The target was N-acetylmuramoyl-L-alanine amidase, a bacterial protein, and the binder was a minibinder of 66 residues.

Target sequence: MTARKIDTIVIHCSATEYGNRSIFKRWHKKRGWDDVGYHFIINNSYPKKKDWYNKTPDFSSDGRIEKGRPVEIAGAHVRLHNENTVGICLVGDRTFTAKQFESLKKLVKRLSLEFKISSIKGHYEFDTAQEQGKTCPNINMVMLRKLLTDPD

Starting binder sequence: MRFFRRFKSEEDRRIVREFLRTGDAELLKKLPRYRGMSARTLFRLFFMLENVEYGLSVEDFRRLLR

Predicted complex (target, then binder):
């Protein structure tokens, strides 16, 4: 049995103000996927559509890490680059919460203990994403990589 | 750039652009306003101002600076 060699973490945003694993799984299944394309989702305070539009935030959801597709299975999150990567999606579009970044740092540390991670990239840093004009995750990845590798 | 326009001199803006390109917060110490702050604190402050949604609580601000 041959396990896939995971060496890269890829950061995404949902490009929505709300969402959770269940919603993204439903959307991805409508596109023809068997499961949600990301391995992890980090929620904000708006897990449901109505939470956002009615301005009724659920603060207990903020920063919650949900498991998506099992890490043993290749994701569907970066065209032609799914085999050696783990996808993490931050719910949000251009800005995110302090708790989401805190949870992201903890998750990246955990994955780096489990796998030989050699690279942390944003979706837009891949050639196939650039060909599609994607800007996901809408974060300066030079800065984010420094934040994620800061000892504290 | 959300905080970039707060810098009036071209010299200051050049320093901020280079920081954004490299992530090297030691460059921010060249700005008189920030001379007494550590590079780590400055990096986290600027990261927060750029990427964290408006409406930061006092506790979020304290978390970043500690």
């Amino acid at each position: 049995m041959t396990a896939r060699k995971i060496d890269t973490i890829v950061i995404h945003c949902s490009a929505t103000e709300y969402g959770n694993r269940s919603i993204f799984k439903r959307w991805h299944k409508k596109r023809g996927w068997d499961d949600v394309g990301y391995h992890f989702i980090i929620n904000n305070s708006y897990p449901k559509k109505k939470d956002w539009y009615n301005k009724t935030p659920d603060f207990s959801s903020d920063g919650r890490i949900e498991k998506g597709r099992p890490v043993e299975i290749a994701g569907a999150h970066v065209r032609l680059h799914n085999e050696n990567t783990v996808g993490i999606c931050l719910v949000g579009d251009r800005t995110f919460t302090a708790k989401q970044f805190e949870s992201l740092k903890k998750l990246v540390k955990r994955l780096s203990l489990e796998f030989k991670i050699s690279s942390i990239k944003g979706h837009y840093e891949f050639d196939t994403a650039q060909e599609q004009g994607k800007t996901c995750p809408n974060i300066n990845m030079v800065m984010l990589r420094k934040l994620l590798t800061d000892p504290d | 750039m959300r905080f970039f326009r707060r810098f009036k001199s071209e010299e200051d803006r050049r320093i901020v652009r280079e920081f954004l390109r490299t992530g090297d917060a030691e460059l921010l110490k060249k700005l008189p306003r920030y001379r007494g702050m550590s590079a780590r604190t400055l990096f986290r402050l600027f990261f927060m101002l750029e990427n964290v949604e408006y409406g930061l609580s006092v506790e979020d601000f304290r978390r970043l600076l500690r």

All structures and outcomes described here were computed, the effects on binding being predicted from scores of modelled interfaces, and none was measured.

The design Arg6→Phe/Leu64→Phe changed one residue in helix 1 and one in helix 5 of the binder. Predicted binding was improved, and both substitutions were carried forward. Arg6 had made no lasting contact with the target, and Phe6 made none either. Leu64 had also been without a partner, whereas Phe64 packed against the target's Ala98, Phe101 and Leu147. The larger aromatic side chain probably covered more of this nonpolar surface, although the two substitutions were not tested apart.

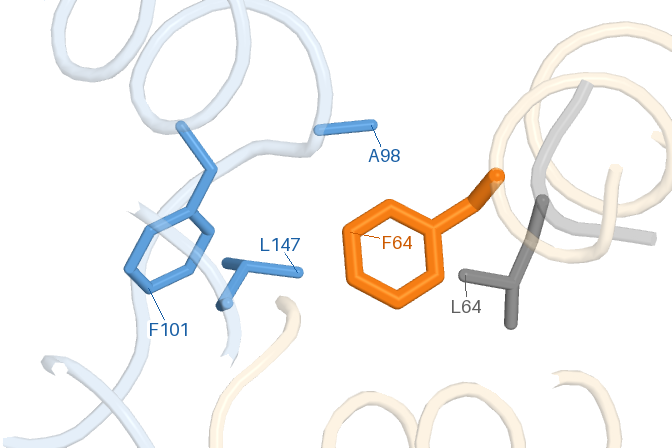
Close-up of Leu64→Phe, with Ala98, Phe101 and Leu147 of the target; the old side chain is gray, the new one orange and the target's residues blue. Each close-up shows one of several predicted models, with close polar atoms joined by dashes; the text counts only contacts that most of the models share.

The next design, Arg40→Ser/Val52→Ile, altered helix 4 and the loop that follows it. The predicted effect was strongly negative, and the parent was retained. Arg40 had formed a salt bridge with the target's Asp150, which Ser40 replaced with a hydrogen bond. Val52 had packed on Phe101, but Ile52 held no stable contact. Elsewhere in the binder, Arg44 lost its salt bridge with Asp150 and Arg63 lost its own with Glu102, while Arg44, Phe47 and Glu50 gained contacts with Leu147, Ile139 and Asn140 respectively. The loss of charge pairing with the target's acidic residues may account for much of the decline, but the share of each substitution is unknown.

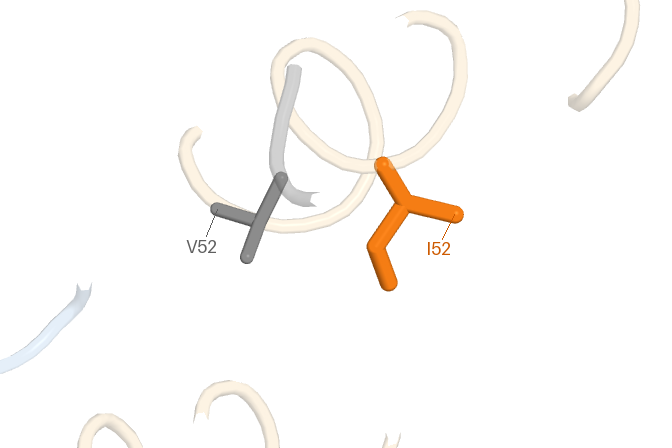
Close-up of Val52→Ile, with the old binder laid onto the new pose; no target residue is close enough to be drawn.

Arg2→Met/Gly23→Ser combined a substitution in helix 1 with one in the loop after helix 2. Predicted binding was reduced, so neither was kept. Arg2 had only grazed the target's Thr95, and Met2 lost even that. Gly23, which had lain at the edge of Val142 and Lys146, became a serine whose side chain hydrogen-bonded to the backbone of Met143 and packed on Lys146. The new contacts at position 23 thus did not bring a better prediction, and the contacts as a whole do not explain the decline.

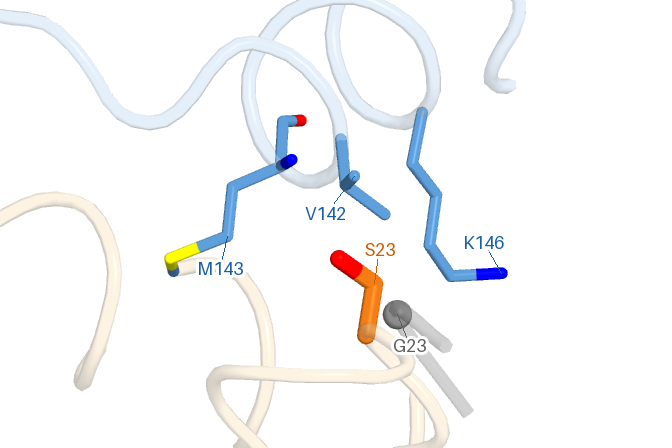
Close-up of Gly23→Ser, with Val142, Met143 and Lys146 of the target.

In Phe43→Glu/Glu53→Thr, an aromatic residue of helix 4 became acidic and an acidic loop residue became small and neutral. This design was predicted to bind less well than the parent, which remained in place. Phe43 had packed on the target's Met143, Lys146 and Leu147. Glu43 kept only Lys146, adding a salt bridge to it. At position 53 the backbone hydrogen bond with Phe96 survived, and Thr53 added side-chain hydrogen bonds to Thr95 and to the backbone of Phe96. Arg2 also packed on Thr95, and Phe47 on Ile139. A plausible reason for the reduction is that one charge pair did not repay the nonpolar contact lost with Met143 and Leu147.

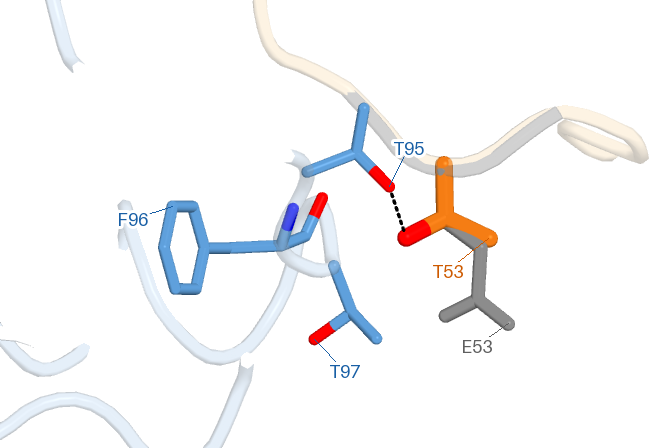
Close-up of Glu53→Thr, with Thr95, Phe96 and Thr97 of the target.

Phe47→Met/Asn51→Met placed two flexible, nonpolar side chains in helix 4. Predicted binding was greatly reduced, and the parent stood. Phe47 had packed on the target's Phe101, Met143, Leu144 and Leu147, while Asn51 had joined its backbone to that of Phe96 and packed on Phe101. The model of the variant was too uncertain for its new contacts to be read. Loss of the aromatic ring at position 47 may have contributed, but the pair leaves the two effects entangled.

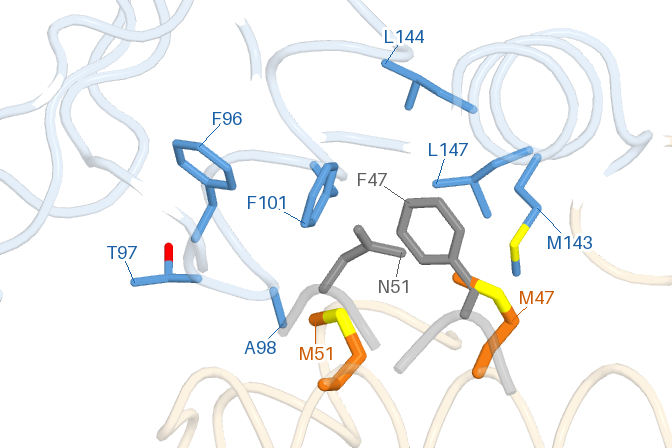
Close-up of Asn51→Met and Phe47→Met, with the variant laid onto the earlier design's pose and Phe96, Thr97, Ala98, Phe101, Met143, Leu144 and Leu147 of the target.

With Phe4→Leu/Leu20→Gln, substitutions were made in helices 1 and 2. The predicted effect was positive, and this design became the parent. Residue 4 touched nothing on the target before or after. Residue 20 kept both of its interactions: a hydrogen bond from its backbone to the target's Asn140, and packing on Met143. The only recorded gain was at Phe47, which now also packed on Ile139. These small differences do not explain the improvement, nor do they show which substitution was responsible.

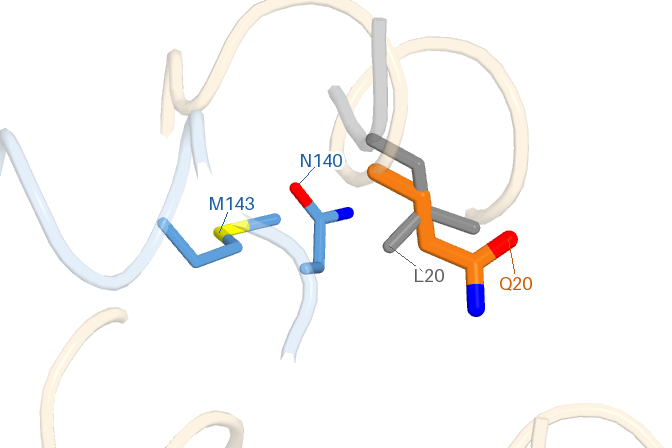
Close-up of Leu20→Gln, with Asn140 and Met143 of the target.

Phe3→Leu/Met48→Leu exchanged two nonpolar residues for leucine, in helix 1 and helix 4. Predicted binding was improved over the parent, and both changes were carried forward. Neither position had a lasting contact with the target in either form. Around them, Arg2 gained packing on Thr95, while Gln20 lost its packing on Met143 and Phe47 its contact with Ile139. With contacts both won and lost, the interface offers no clear reason for the gain.

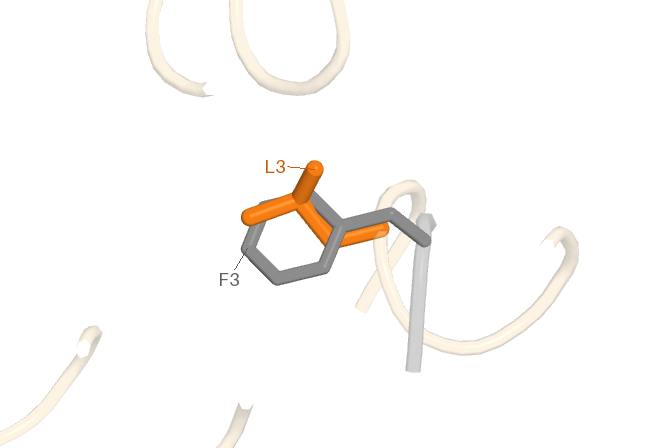
Close-up of Phe3→Leu; no target residue is close enough to be drawn.

Thr41→Ile/Glu53→Pro again touched helix 4 and the loop beyond it. The design was predicted to be weaker, and the parent was kept. Position 41 faced no target residue in either version. Glu53 had shared a backbone hydrogen bond with the target's Phe96 and packed on Thr97; Pro53 packed on Thr95 instead. Other contacts vanished too: Arg2 with Thr95, and both Val52 and Phe64 with Ala98. This combined loss of contact may underlie the result, though it cannot be assigned to proline alone.

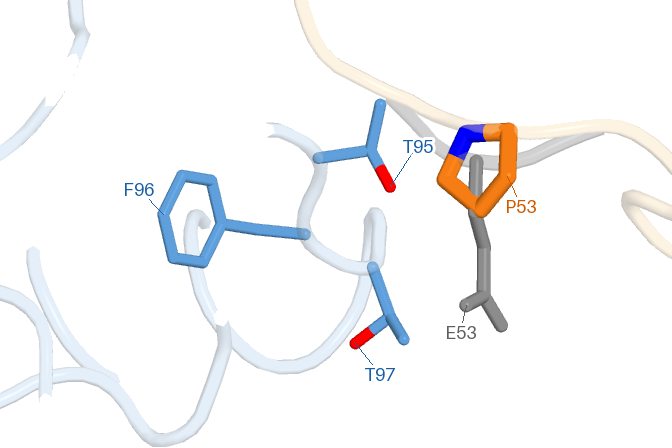
Close-up of Glu53→Pro, with Thr95, Phe96 and Thr97 of the target.

The design Arg2→Ala/Phe19→Leu shortened a side chain in helix 1 and removed an aromatic ring from helix 2. A large reduction in predicted binding followed, and neither substitution was adopted. Arg2 had packed on the target's Thr95, a contact that Ala2 could not maintain. Phe19 had packed on Met143, which Leu19 hardly reached. Glu53 lost its packing on Thr97, while Arg40 gained packing on Asp150 and Phe47 on Ile139. The smaller side chains probably left less surface in contact, but which of them mattered more was not resolved.

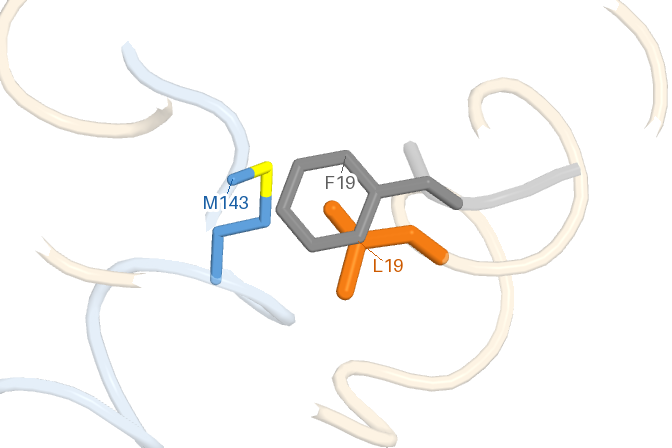
Close-up of Phe19→Leu, with Met143 of the target.

In Arg2→Lys/Glu53→Trp, one basic residue replaced another, and an acidic residue gave way to a large aromatic one. Predicted binding was essentially unchanged, and the parent was retained. Lys2 exchanged packing on the target's Thr95 for a side-chain hydrogen bond to the backbone of Arg94. Trp53 lost the backbone hydrogen bond with Phe96 and the packing on Thr97, but packed on Thr95; Val52 also lost Ala98. New contacts may have offset the old ones. The result suggests that the backbone bond at position 53 was not indispensable in the prediction.

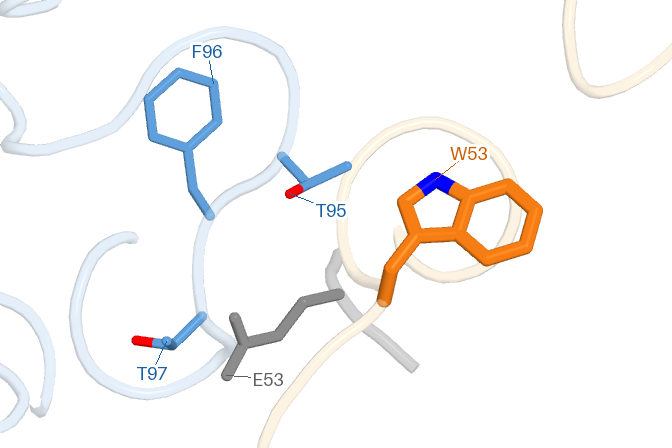
Close-up of Glu53→Trp, with Thr95, Phe96 and Thr97 of the target.

Phe47→Tyr/Val52→Tyr introduced two tyrosines, one in helix 4 and one in the adjoining loop. The predicted effect was strongly negative, leaving the parent in place. Phe47 had packed on the target's Phe101, Met143, Leu144 and Leu147, and Val52 on Thr97, Ala98 and Phe101. No reliable pose was obtained for the variant, so its contacts cannot be compared. One possible reason is that tyrosine's polar hydroxyl was poorly suited to these largely nonpolar surroundings.

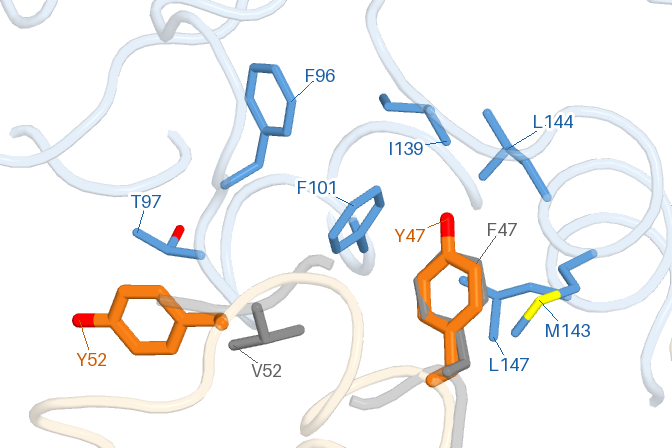
Close-up of Phe47→Tyr and Val52→Tyr, with Phe96, Thr97, Phe101, Ile139, Met143, Leu144 and Leu147 of the target.

Thr22→Ser/Phe46→Met modified helix 2 and helix 4. Predicted binding was unchanged, and the parent was not replaced. Residue 22 lay at the margin of the target's Val142 and Lys146 both as threonine and as serine, and residue 46 made the same marginal contact with Met143 as phenylalanine and as methionine. Such slight involvement with the target is consistent with the neutral result.

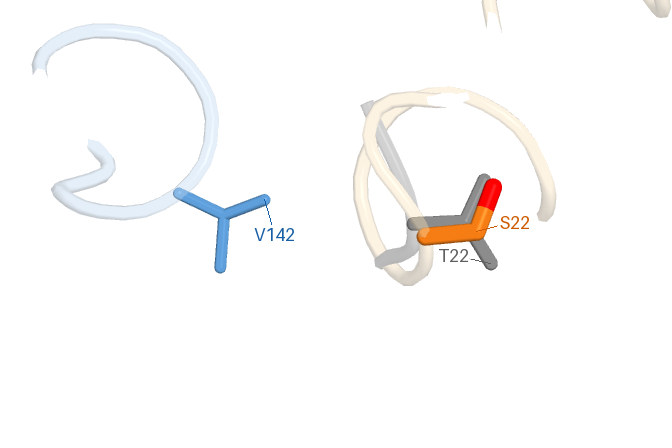
Close-up of Thr22→Ser, with Val142 of the target.

Phe43→Val/Arg63→Met trimmed an aromatic residue in helix 4 and removed a positive charge from helix 5. Predicted binding was reduced, and the parent was kept. Phe43 had packed on the target's Met143, Lys146 and Leu147, of which Val43 retained only Lys146. Arg63 had packed on Glu102 and formed a salt bridge with it; Met63 held no lasting contact. New packing by Phe47 on Ile139 and by Glu50 on Met143 did not prevent the decline. Lost nonpolar contact and lost charge pairing are both reasonable causes, and the design does not separate them.

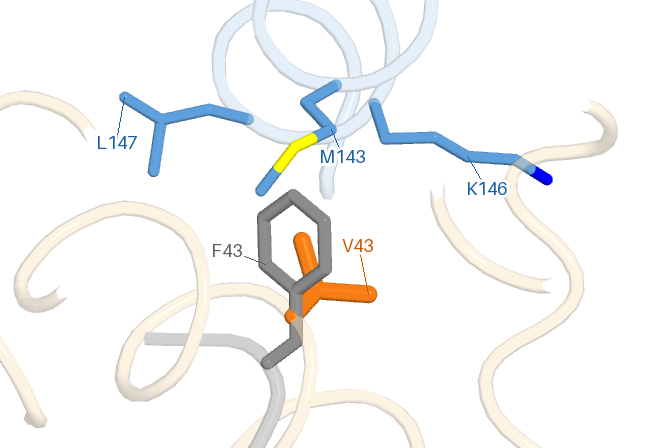
Close-up of Phe43→Val, with Met143, Lys146 and Leu147 of the target.

Gln20→Thr/Glu50→Val changed helix 2 and helix 4. Predicted binding was greatly reduced, so the parent remained. Thr20 preserved the backbone hydrogen bond to the target's Asn140. Residue 50 moved from a marginal contact with Met143 to an equally marginal one with Thr95, and Arg2 lost its packing on Thr95. These modest shifts do not explain so large an effect.

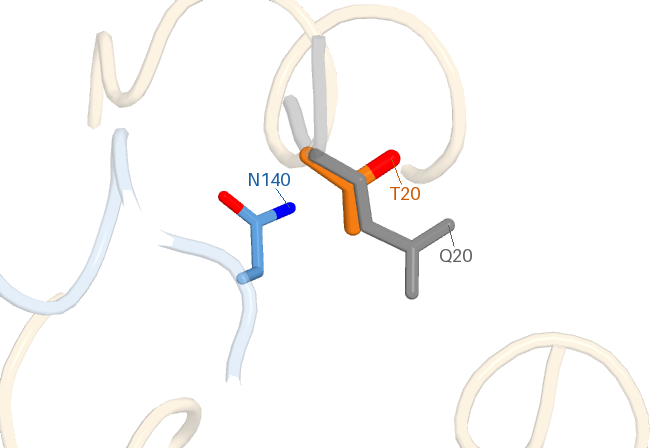
Close-up of Gln20→Thr, with Asn140 of the target.

Gln20→Leu/Gly36→Asp restored the starting residue at position 20 and placed an acidic residue in the loop before helix 4. Predicted binding was about the same as the parent's, and the substitutions were not carried forward. Leu20 kept the backbone hydrogen bond to the target's Asn140, while residue 36 had no lasting contact in either form. Glu50 gained packing on Met143 and Val52 lost Ala98. Because the bond at position 20 came from the backbone, its survival with a different side chain is unsurprising.

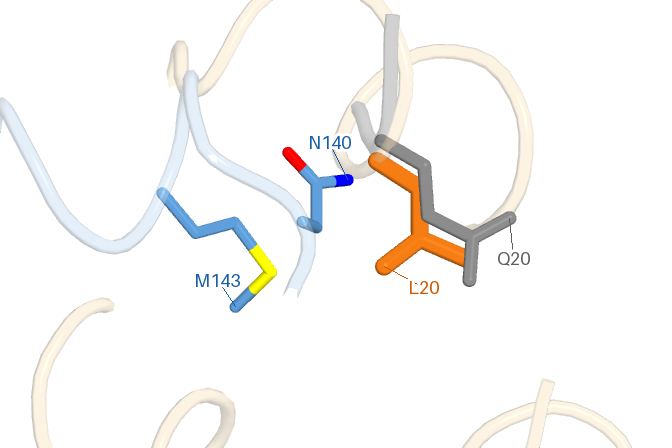
Close-up of Gln20→Leu, with Asn140 and Met143 of the target.

Glu53→Arg/Phe64→His reversed a charge in the loop and replaced a nonpolar ring in helix 5 with a more polar one. The predicted effect was strongly negative, and the parent was kept. Arg53 retained the backbone hydrogen bond with the target's Phe96 and gained a salt bridge with Glu17 and a side-chain hydrogen bond to the backbone of Thr95, but lost the packing on Thr97. Phe64 had packed on Ala98 and Leu147; His64 only skimmed Ala98 and Glu102. The weaker nonpolar contact at position 64 may have outweighed the gains at 53, though the paired change leaves this uncertain.

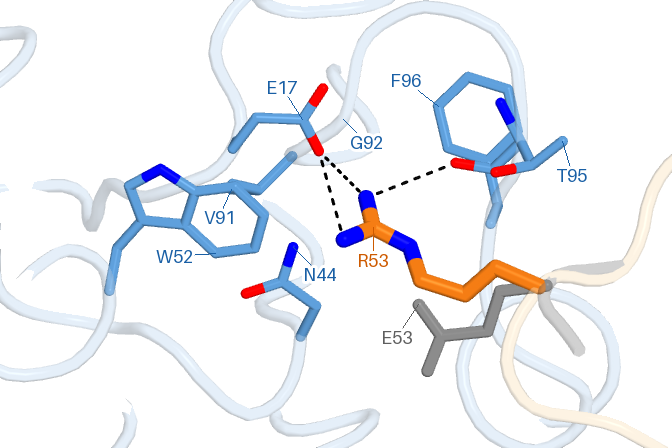
Close-up of Glu53→Arg, with Glu17, Asn44, Trp52, Val91, Gly92, Thr95 and Phe96 of the target.

The overall best was therefore the design that added Phe3→Leu/Met48→Leu to Arg6→Phe/Leu64→Phe and Phe4→Leu/Leu20→Gln. Its predicted binding was far better than that of the starting design.

Final binder sequence: MRLLRFFKSEEDRRIVREFQRTGDAELLKKLPRYRGMSARTLFRLFFLLENVEYGLSVEDFRRFLR

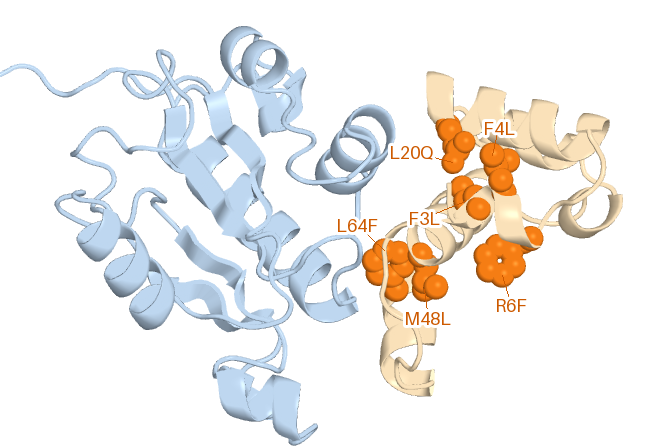
The whole final complex, with the target in pale blue, the binder in pale orange and the side chains that differ from the start shown as orange spheres.

Taken together, the predictions favored a binder that set aromatic side chains against the target's nonpolar surface. Phe43 and Phe47 formed the centre of this contact, over Phe101, Met143, Leu144, Lys146 and Leu147, with Phe19 on Met143 and Phe64 on Ala98 and Leu147. Every design that replaced one of these four phenylalanines was predicted to be worse, whether by a smaller, more polar or charged residue, although each also carried a second substitution. Around this patch, the predictions favored basic residues facing acidic ones: Arg40 and Arg44 near Asp150 and Asp152, and Arg63 near Glu102. Arg44 also lay close to the like-charged Lys105, and was never itself replaced.

Along the target's stretch from Thr95 to Thr97, Asn51 and Glu53 supplied backbone hydrogen bonds and Val52 supplied compact nonpolar packing. Replacements of Asn51 and Val52 appeared only in designs predicted to be much worse, always with another change. Position 53 was less strict, since tryptophan appeared in a design with unchanged predicted binding. At position 2, lysine was tolerated alongside that tryptophan, whereas methionine and alanine occurred in weaker designs. At position 20 the backbone bond to Asn140 persisted with every side chain tried, yet the outcomes differed, so no firm preference can be stated. What the predictions advise against is loss of the aromatic patch or of the basic residues facing the target's acids, and reliance on an added hydrogen bond or salt bridge to compensate. The benefits of the changes in helix 1 and at position 48, which did not touch the target, remain unexplained.